# Fitting a minibinder to an HxlR family regulator

A binder for this site has two kinds of chemistry to satisfy. The target, an HxlR family transcriptional regulator from Acetobacteraceae, presents hydrophobic helical surfaces interspersed with polar and charged groups. Covering the former can pay, but burying the latter without a partner has a cost.

The target sequence: MSERSTPPRPLTKEQATRPAMTGSCNQNEVLTRLGDKWTIMVMLQLATAPDRRLRFSAIRREVGGISQRMLTVTLRMLERNGLVIRHYFAEVPPRVEYEMSPLGYSLVPTLENFSAWIAANWQNMEDARQQYDRGP

The starting binder, 63 residues long: MSSVKELLEELKEKERESKDPRERRMIRRYLRVLAKVPPEILEEEVKTGLKLVRIYRVFKNLN

The two are predicted to dock like this:
């Protein structure tokens, strides 16, 4: 399978180059989902909430347009990757809240840098699209 | 410092100028959170709010 086998003495490299080829579909979920609209909108609602915590129904209401199934999948992915913390309170009735973790919060500067690039170049991309669609 | 005041006014202006009801509700909610934030971290939290608005404006247009 992976013919690059190895092993050796781990001086400076052994962790530097885990090839993407050893990833599973589960390891790729962050790469495929983290930039999608629903994931970002869920994170934004948590980041702007009191104590960065909200119940499932409040998240769904504030994101708007997200299905219950999609929100469930999104929160599980975020929780599985440590970006969201699920809090269970064994009350009567039970209460569940979702909180943005410090790791999840640390993505804000990265997403902002990406967003800033898009905003700064939006007109250039619009002009390029119009020229392509219009032809010579 | 005056920069905290200016940053806070900038965030309030983004709420007032927005024509997106969800954006306005999000900013209003965050402003209520900021009212309870201790002074020593208030400037950082306001800057974060401005970043969150930019992220929102870019991503809300994805389909």
């Amino acid at each position: 399978m992976s013919e690059r086998s190895t092993p050796p003495r781990p001086l400076t490299k052994e962790q530097a180059t885990r090839p993407a080829m050893t990833g599973s579909c589960n390891q790729n979920e962050v790469l495929t989902r983290l930039g999608d609209k629903w994931t970002i909108m869920v994170m934004l609602q948590l980041a702007t909430a009191p104590d960065r915590r909200l119940r499932f129904s409040a998240i769904r209401r504030e994101v708007g347009g997200i299905s219950q199934r999609m929100l469930t999948v999104t929160l599980r992915m975020l929780e599985r990757n440590g970006l969201v913390i699920r809090h269970y309170f064994a009350e009567v009735p039970p209460r569940v809240e979702y909180e943005m973790s410090p790791l999840g919060y640390s993505l804000v500067p990265t997403l902002e840098n990406f967003s800033a690039w898009i905003a700064a170049n939006w007109q250039n991309m619009e002009d390029a699209r119009q020229q392509y669609d219009r032809g010579p | 410092m005056s920069s905290v005041k200016e940053l806070l006014e900038e965030l309030k202006e983004k709420e007032r100028e927005s024509k997106d009801p969800r954006e306005r509700r999000m900013i209003r909610r965050y402003l209520r959170v900021l009212a309870k934030v201790p002074p020593e971290i208030l400037e950082e939290e306001v800057k974060t709010g401005l970043k969150l608005v930019r992220i929102y404006r870019v991503f809300k247009n994805l389909n």

All structures and outcomes here come from computation, not experiment. Each round alters the binder and is compared with the best design so far.

## Helix 3 and its neighbors

Round 1 changes M to L at position 26, E to A at 45 and R to L at 54. M26 rests on target T48, while E45 and R54 form salt bridges with target R52 and E112. The predicted hold on the target is much weaker. L26 adds contact with target L44, but both bridges vanish, a plausible cause of the loss.

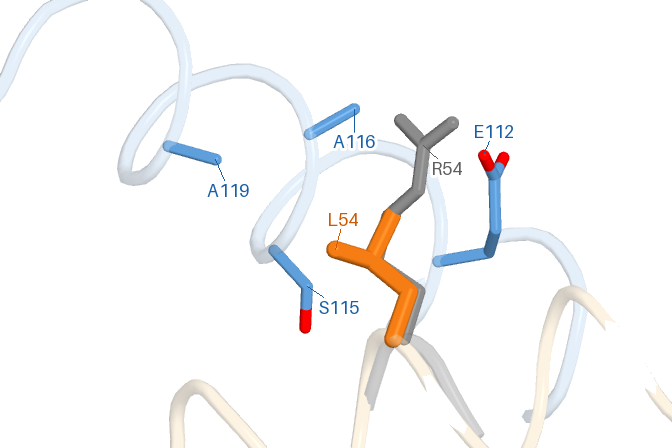
R to L at position 54 near target E112, S115 and A116, with the old side chain gray, the new one orange and target residues blue. In every panel, a dashed line is a polar contact in that particular model; the description keeps to bonds found in a majority of the models.

Round 2 swaps K to R at position 51, where the lysine lies against target V108 and E112. This variant is predicted to bind worse. Arginine keeps the charge and the E112 contact but leaves V108, suggesting that lysine's slimmer chain fits better.

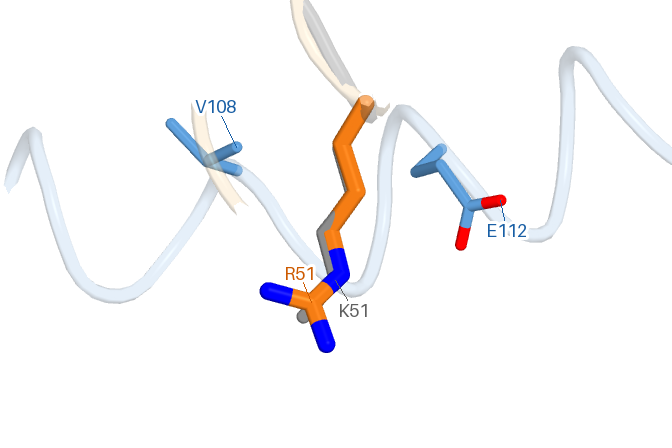
K to R at position 51, beside target V108 and E112.

Round 3 combines E to Y at position 45, K to A at 51 and I to S at 55. E45 pairs with target R52, K51 meets target V108 and E112, and I55 nestles among target L44, L111 and E112. The prediction is a large drop in binding. Y45 finds no steady partner, A51 loses V108, and S55 gains a hydrogen bond to target S115 but leaves L111 and E112. That bond seems poor compensation for the lost packing and salt bridge.

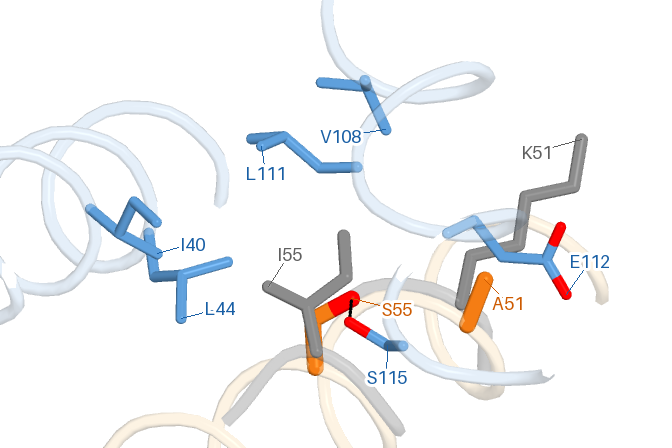
I to S at position 55 and K to A at 51, with target L44, V108, L111, E112 and S115.

Round 4 makes R to Q at position 22 and Y to P at 56. R22 touches target G64, and Y56 covers target M41 and L44. The modelled grip is far weaker, and no reliable bound arrangement emerges. Proline lacks a backbone NH and probably disrupts helix 3, though its effect is not isolated.

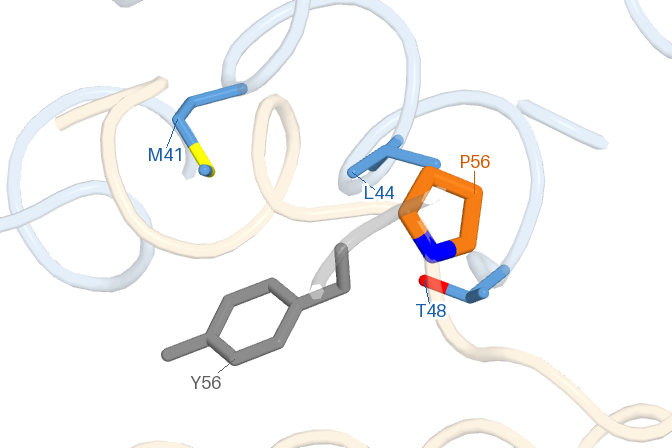
Y to P at position 56, overlaid on the earlier design's pose, with target M41, L44 and T48.

Round 5 brings I to T at position 55, Y to R at 56 and L to M at 62. I55 and Y56 share target L44 and its neighbors, while L62 has no steady partner. Binding is expected to be much worse. The binder shifts, T55 exchanges target L111 and E112 for a hydrogen bond to S115, and R56 keeps only target M41. Polar groups likely suit this greasy patch poorly.

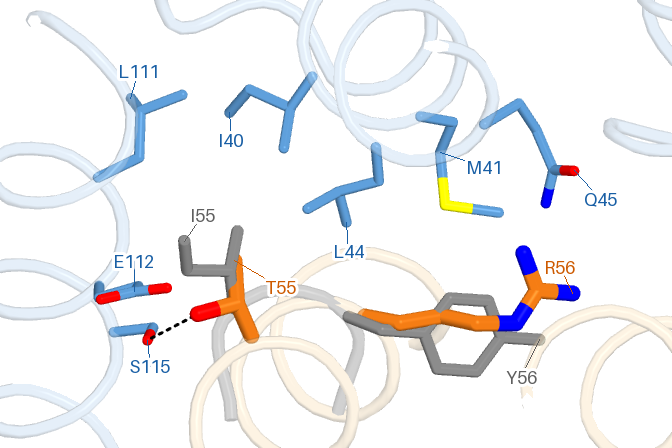
I to T at position 55 and Y to R at 56, with target M41, L44, L111 and S115.

Round 6 changes Y to F at position 30, R to G at 54 and Y to L at 56. Y30 contacts target T48, R54 spans target E112, S115 and A116, and Y56 covers target M41 and L44. Predicted binding falls steeply. F30 and L56 retain the old partners, but G54 only grazes S115. Glycine removes the salt bridge and tends to destabilize helices, making it a likely contributor.

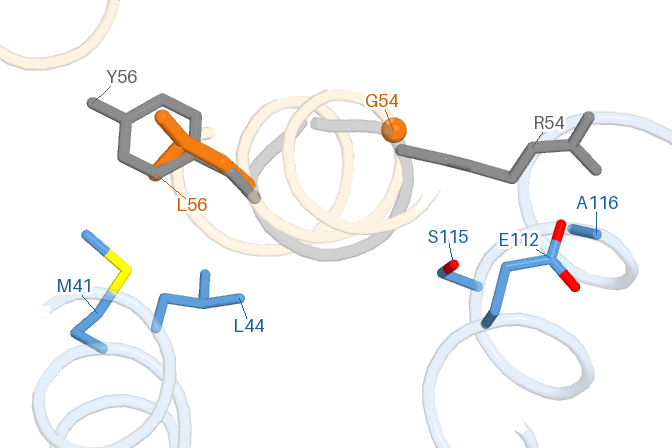
R to G at position 54 and Y to L at 56, with target M41, L44, E112 and S115.

## The end of helix 3 and the binder's tail

Round 7 tries L to M at position 62 alone, a loop position without steady target contact. The computed hold is essentially unchanged. M62 merely brushes target G35 and K37, and L62 stays. This points to positions 55 and 56 as the source of round 5's loss.

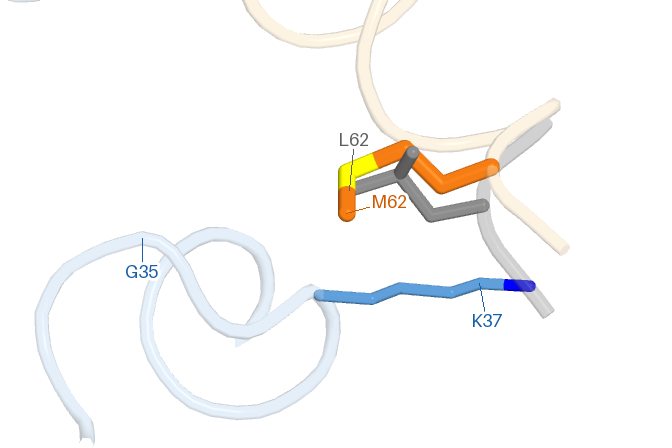
L to M at position 62, near target G35 and K37.

Round 8 pairs V to F at position 58 with F to Y at 59. V58 sits on target S115 and I118, and F59 on target G35, I40 and F114. The variant is predicted to bind better, and both substitutions carry forward. F58 extends to target A119, while Y59 keeps only I40. Elsewhere, binder E45 gains a hydrogen bond to target Y105 and the backbone of binder K60 gains one to target K37, though binder R29 loses its bridge to target E62. The larger ring at 58 may cover more hydrophobic surface, but neither substitution can be credited alone.

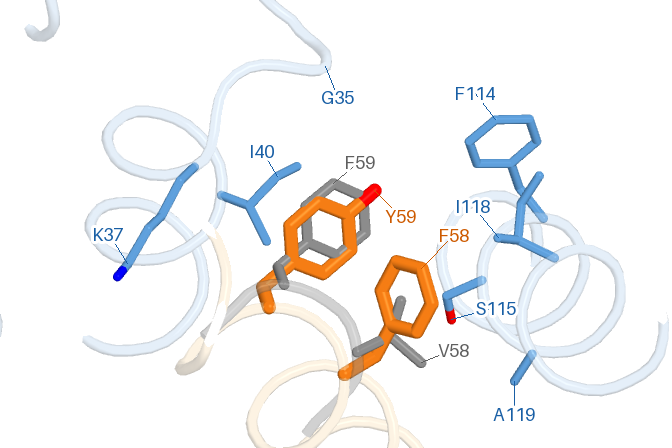
F to Y at position 59 and V to F at 58, with target I40, F114, S115, I118 and A119.

## Where helices 2 and 3 meet the target

Round 9 changes L to I at position 52, where leucine touches target L44, A47 and V108. Predicted binding improves, and I52 joins the best design so far. It keeps L44 and trades the others for target T48. Since the residues are isomers, shape is the likely reason, with the earlier branch perhaps fitting this surface more closely.

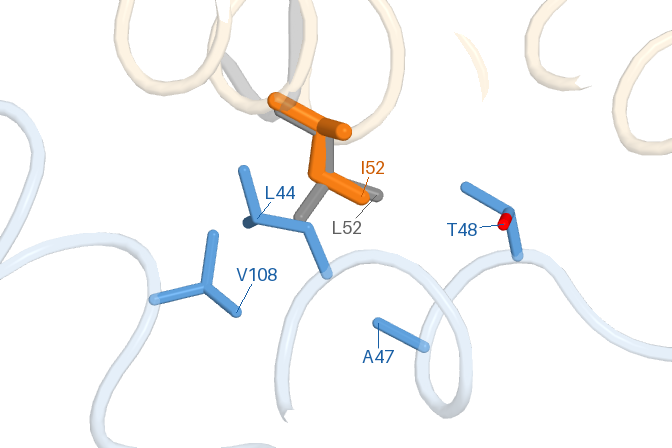
L to I at position 52, among target L44, A47, T48 and V108.

Round 10 makes M to F at position 26, R to L at 29 and Y to F at 30. All of the old residues meet target T48, with R29 hydrogen bonding to it and to target Q45. The modelled hold weakens. F26 spreads onto target L44 and Q45, and F30 keeps T48, but L29 only skims target E62. The added packing apparently cannot replace arginine's hydrogen bonds.

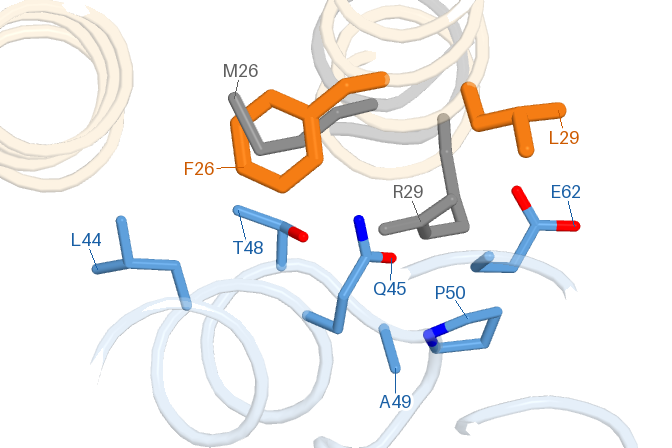
R to L at position 29 and M to F at 26, with target L44, Q45, T48 and E62.

Round 11 trims V to A at position 46, a helix 3 residue with no lasting target contact. Binding is expected to be about equal. Alanine makes no steady contact either, which probably explains the indifference, and V46 remains.

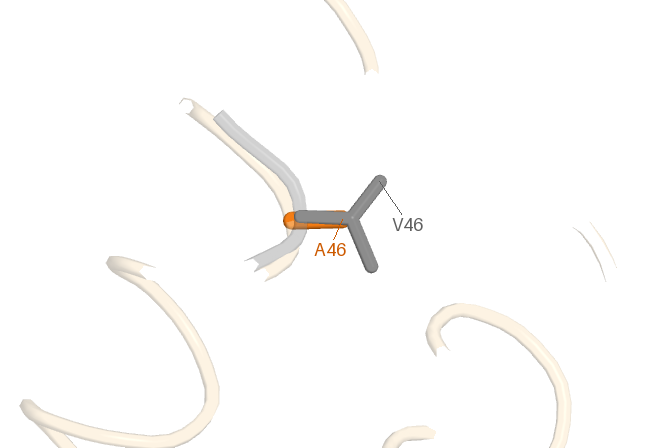
V to A at position 46, with no target residue near enough to show.

Round 12 combines V to A at position 33, I to E at 55 and Y to Q at 59. V33 leans on target P50, I55 on target L44, V108, L111 and E112, and Y59 on target I40. Predicted binding drops sharply, leaving no trustworthy pose. Glutamate at 55 would put a negative charge among hydrophobic side chains and beside E112, a likely problem compounded by the other changes.

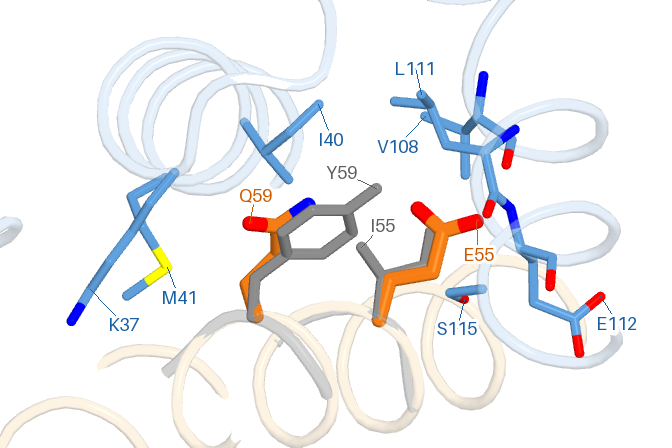
I to E at position 55 and Y to Q at 59, overlaid on the earlier design's pose, with target I40, V108, L111 and E112.

## Helix 2 and the polar rim

Round 13 changes R to Q at position 22, R to F at 25 and R to Q at 29. R22 hydrogen bonds to the backbone of target R61, R25 pairs with target E62, and R29 bonds to target Q45 and T48. The computed grip is far weaker. Q22 hardly reaches the target, F25 rests on E62 without balancing its charge, and Q29 retains only target P50. Losing so much polar bonding likely explains the result.

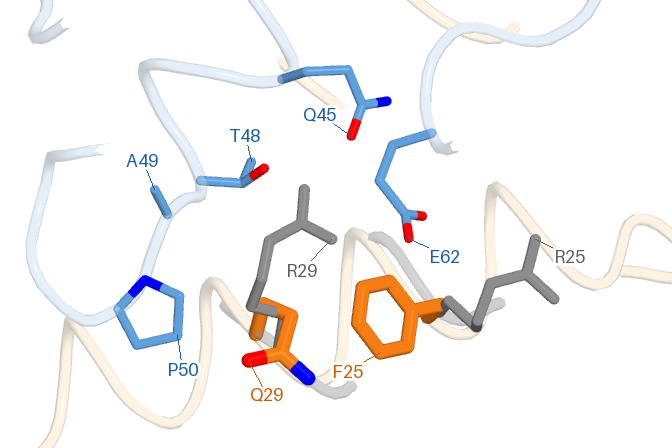
R to Q at position 29 and R to F at 25, with target Q45, T48, P50 and E62.

Round 14 makes K to E at position 5, R to I at 22 and K to G at 36. Neither lysine has a steady partner, while R22 meets target R61, E62 and G64. The variant is predicted to bind better, and all three substitutions are kept. E5 and G36 stay clear of the target, and I22 makes only glancing contacts. Binder M26 now reaches target L44, and binder R29 regains its bridge to E62. Those indirect gains may help, but the new side chains' own contacts do not explain the improvement.

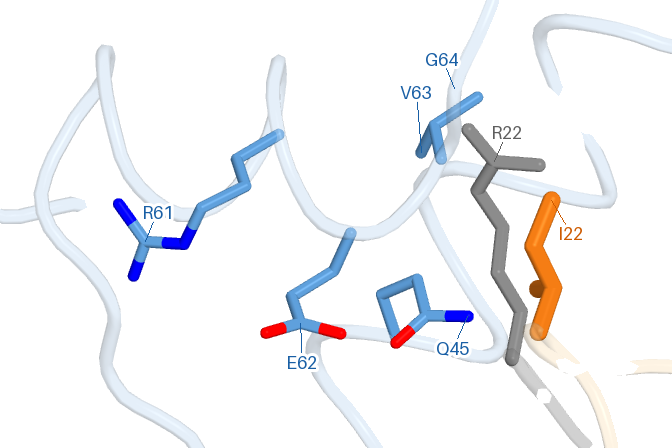
R to I at position 22, near target Q45, R61, E62, V63 and G64.

## The hydrophobic face and its edges

Round 15 pairs I to Y at position 52 with Y to V at 56. Both old residues touch target L44, with I52 also on target T48 and Y56 on target M41. Predicted binding is greatly weakened, and no dependable pose is found. Tyrosine may crowd position 52 while valine leaves a gap at 56.

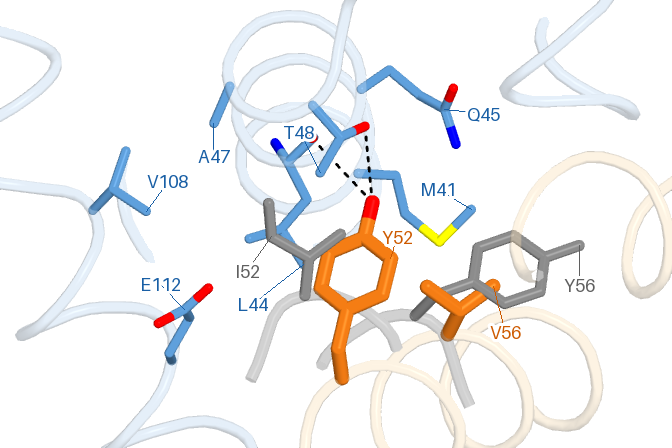
I to Y at position 52 and Y to V at 56, overlaid on the earlier design's pose, with target M41, L44 and T48.

Round 16 changes F to Y at position 58 and L to I at 62. F58 lies on target S115, I118 and A119, and L62 now grazes target G35 and K37. The modelled hold is much weaker. Neither new residue keeps a steady contact. Given that position 62 tolerated methionine, the added hydroxyl at 58 is the likelier cause, perhaps because it is costly to bury.

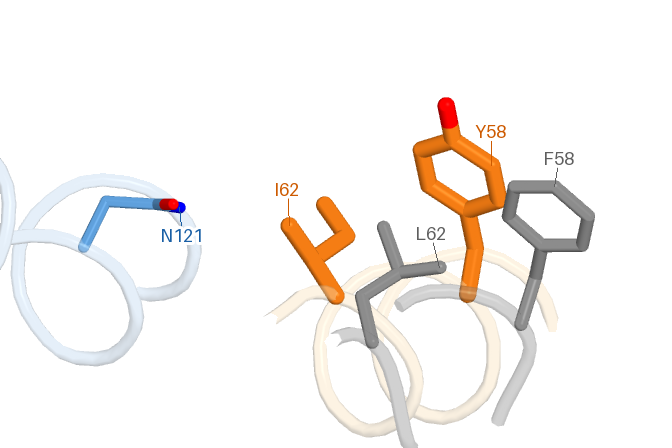
F to Y at position 58 and L to I at 62, with the old binder overlaid on the new pose and target N121 shown.

Round 17 makes R to D at position 29 and Y to S at 30. R29 bonds to target Q45, T48 and E62, and Y30 rests on T48. Binding is expected to be far worse. Both shorter residues scarcely reach T48. Aspartate cannot donate arginine's hydrogen bonds and may also repel E62.

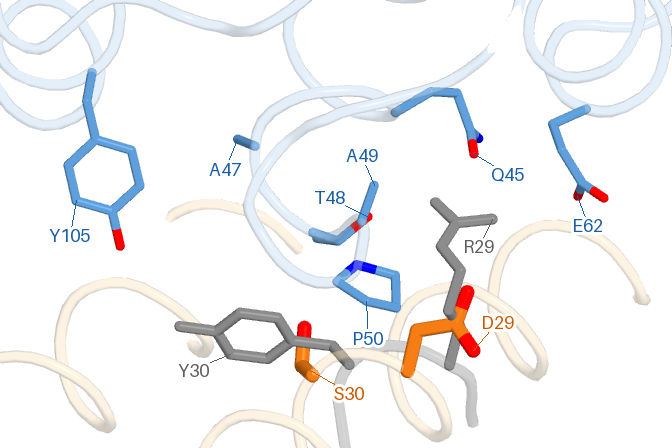
R to D at position 29 and Y to S at 30, with target Q45, T48, P50 and E62.

## What this target wants

The best design overall comes from round 14 and carries E5, I22, G36, I52, F58 and Y59. It is predicted to bind far better than the start, with a confidently modelled interface.

Its sequence: MSSVEELLEELKEKERESKDPIERRMIRRYLRVLAGVPPEILEEEVKTGLKIVRIYRFYKNLN

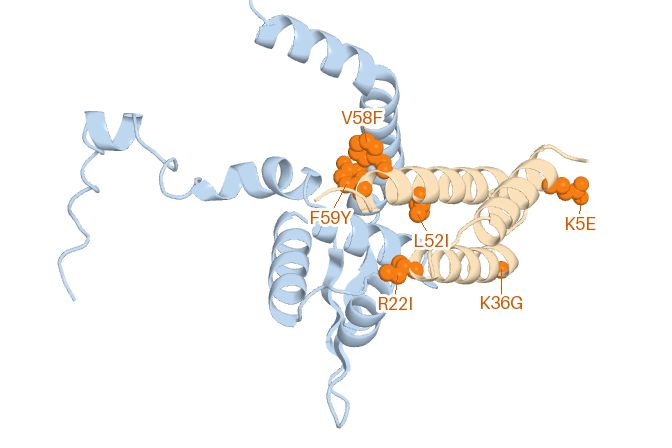
The final complex, with the target pale blue, the binder pale orange and side chains that differ from the start as orange spheres.

The predictions favor a hydrophobic face on binder helix 3. I52, I55 and Y56 gather around target L44, F58 covers target I118 and A119, and Y59 meets target I40. Shape matters, with isoleucine preferred to leucine at 52.

Around that face, they favor long, charged side chains. Binder R29 hydrogen bonds to target Q45 and T48 and joins binder R25 in pairing with target E62. Binder E45 pairs with target R52, and binder R54 with target E112, while lysine is preferred to arginine at 51. Binder M26 and Y30 add packing on target T48.

The predictions disfavor polar residues at 55, replacing R29 or R54, proline or valine at 56, and tyrosine at 52 or 58, although these were all tried alongside other substitutions. Positions 46 and 62 each tolerate a conservative change without any predicted gain.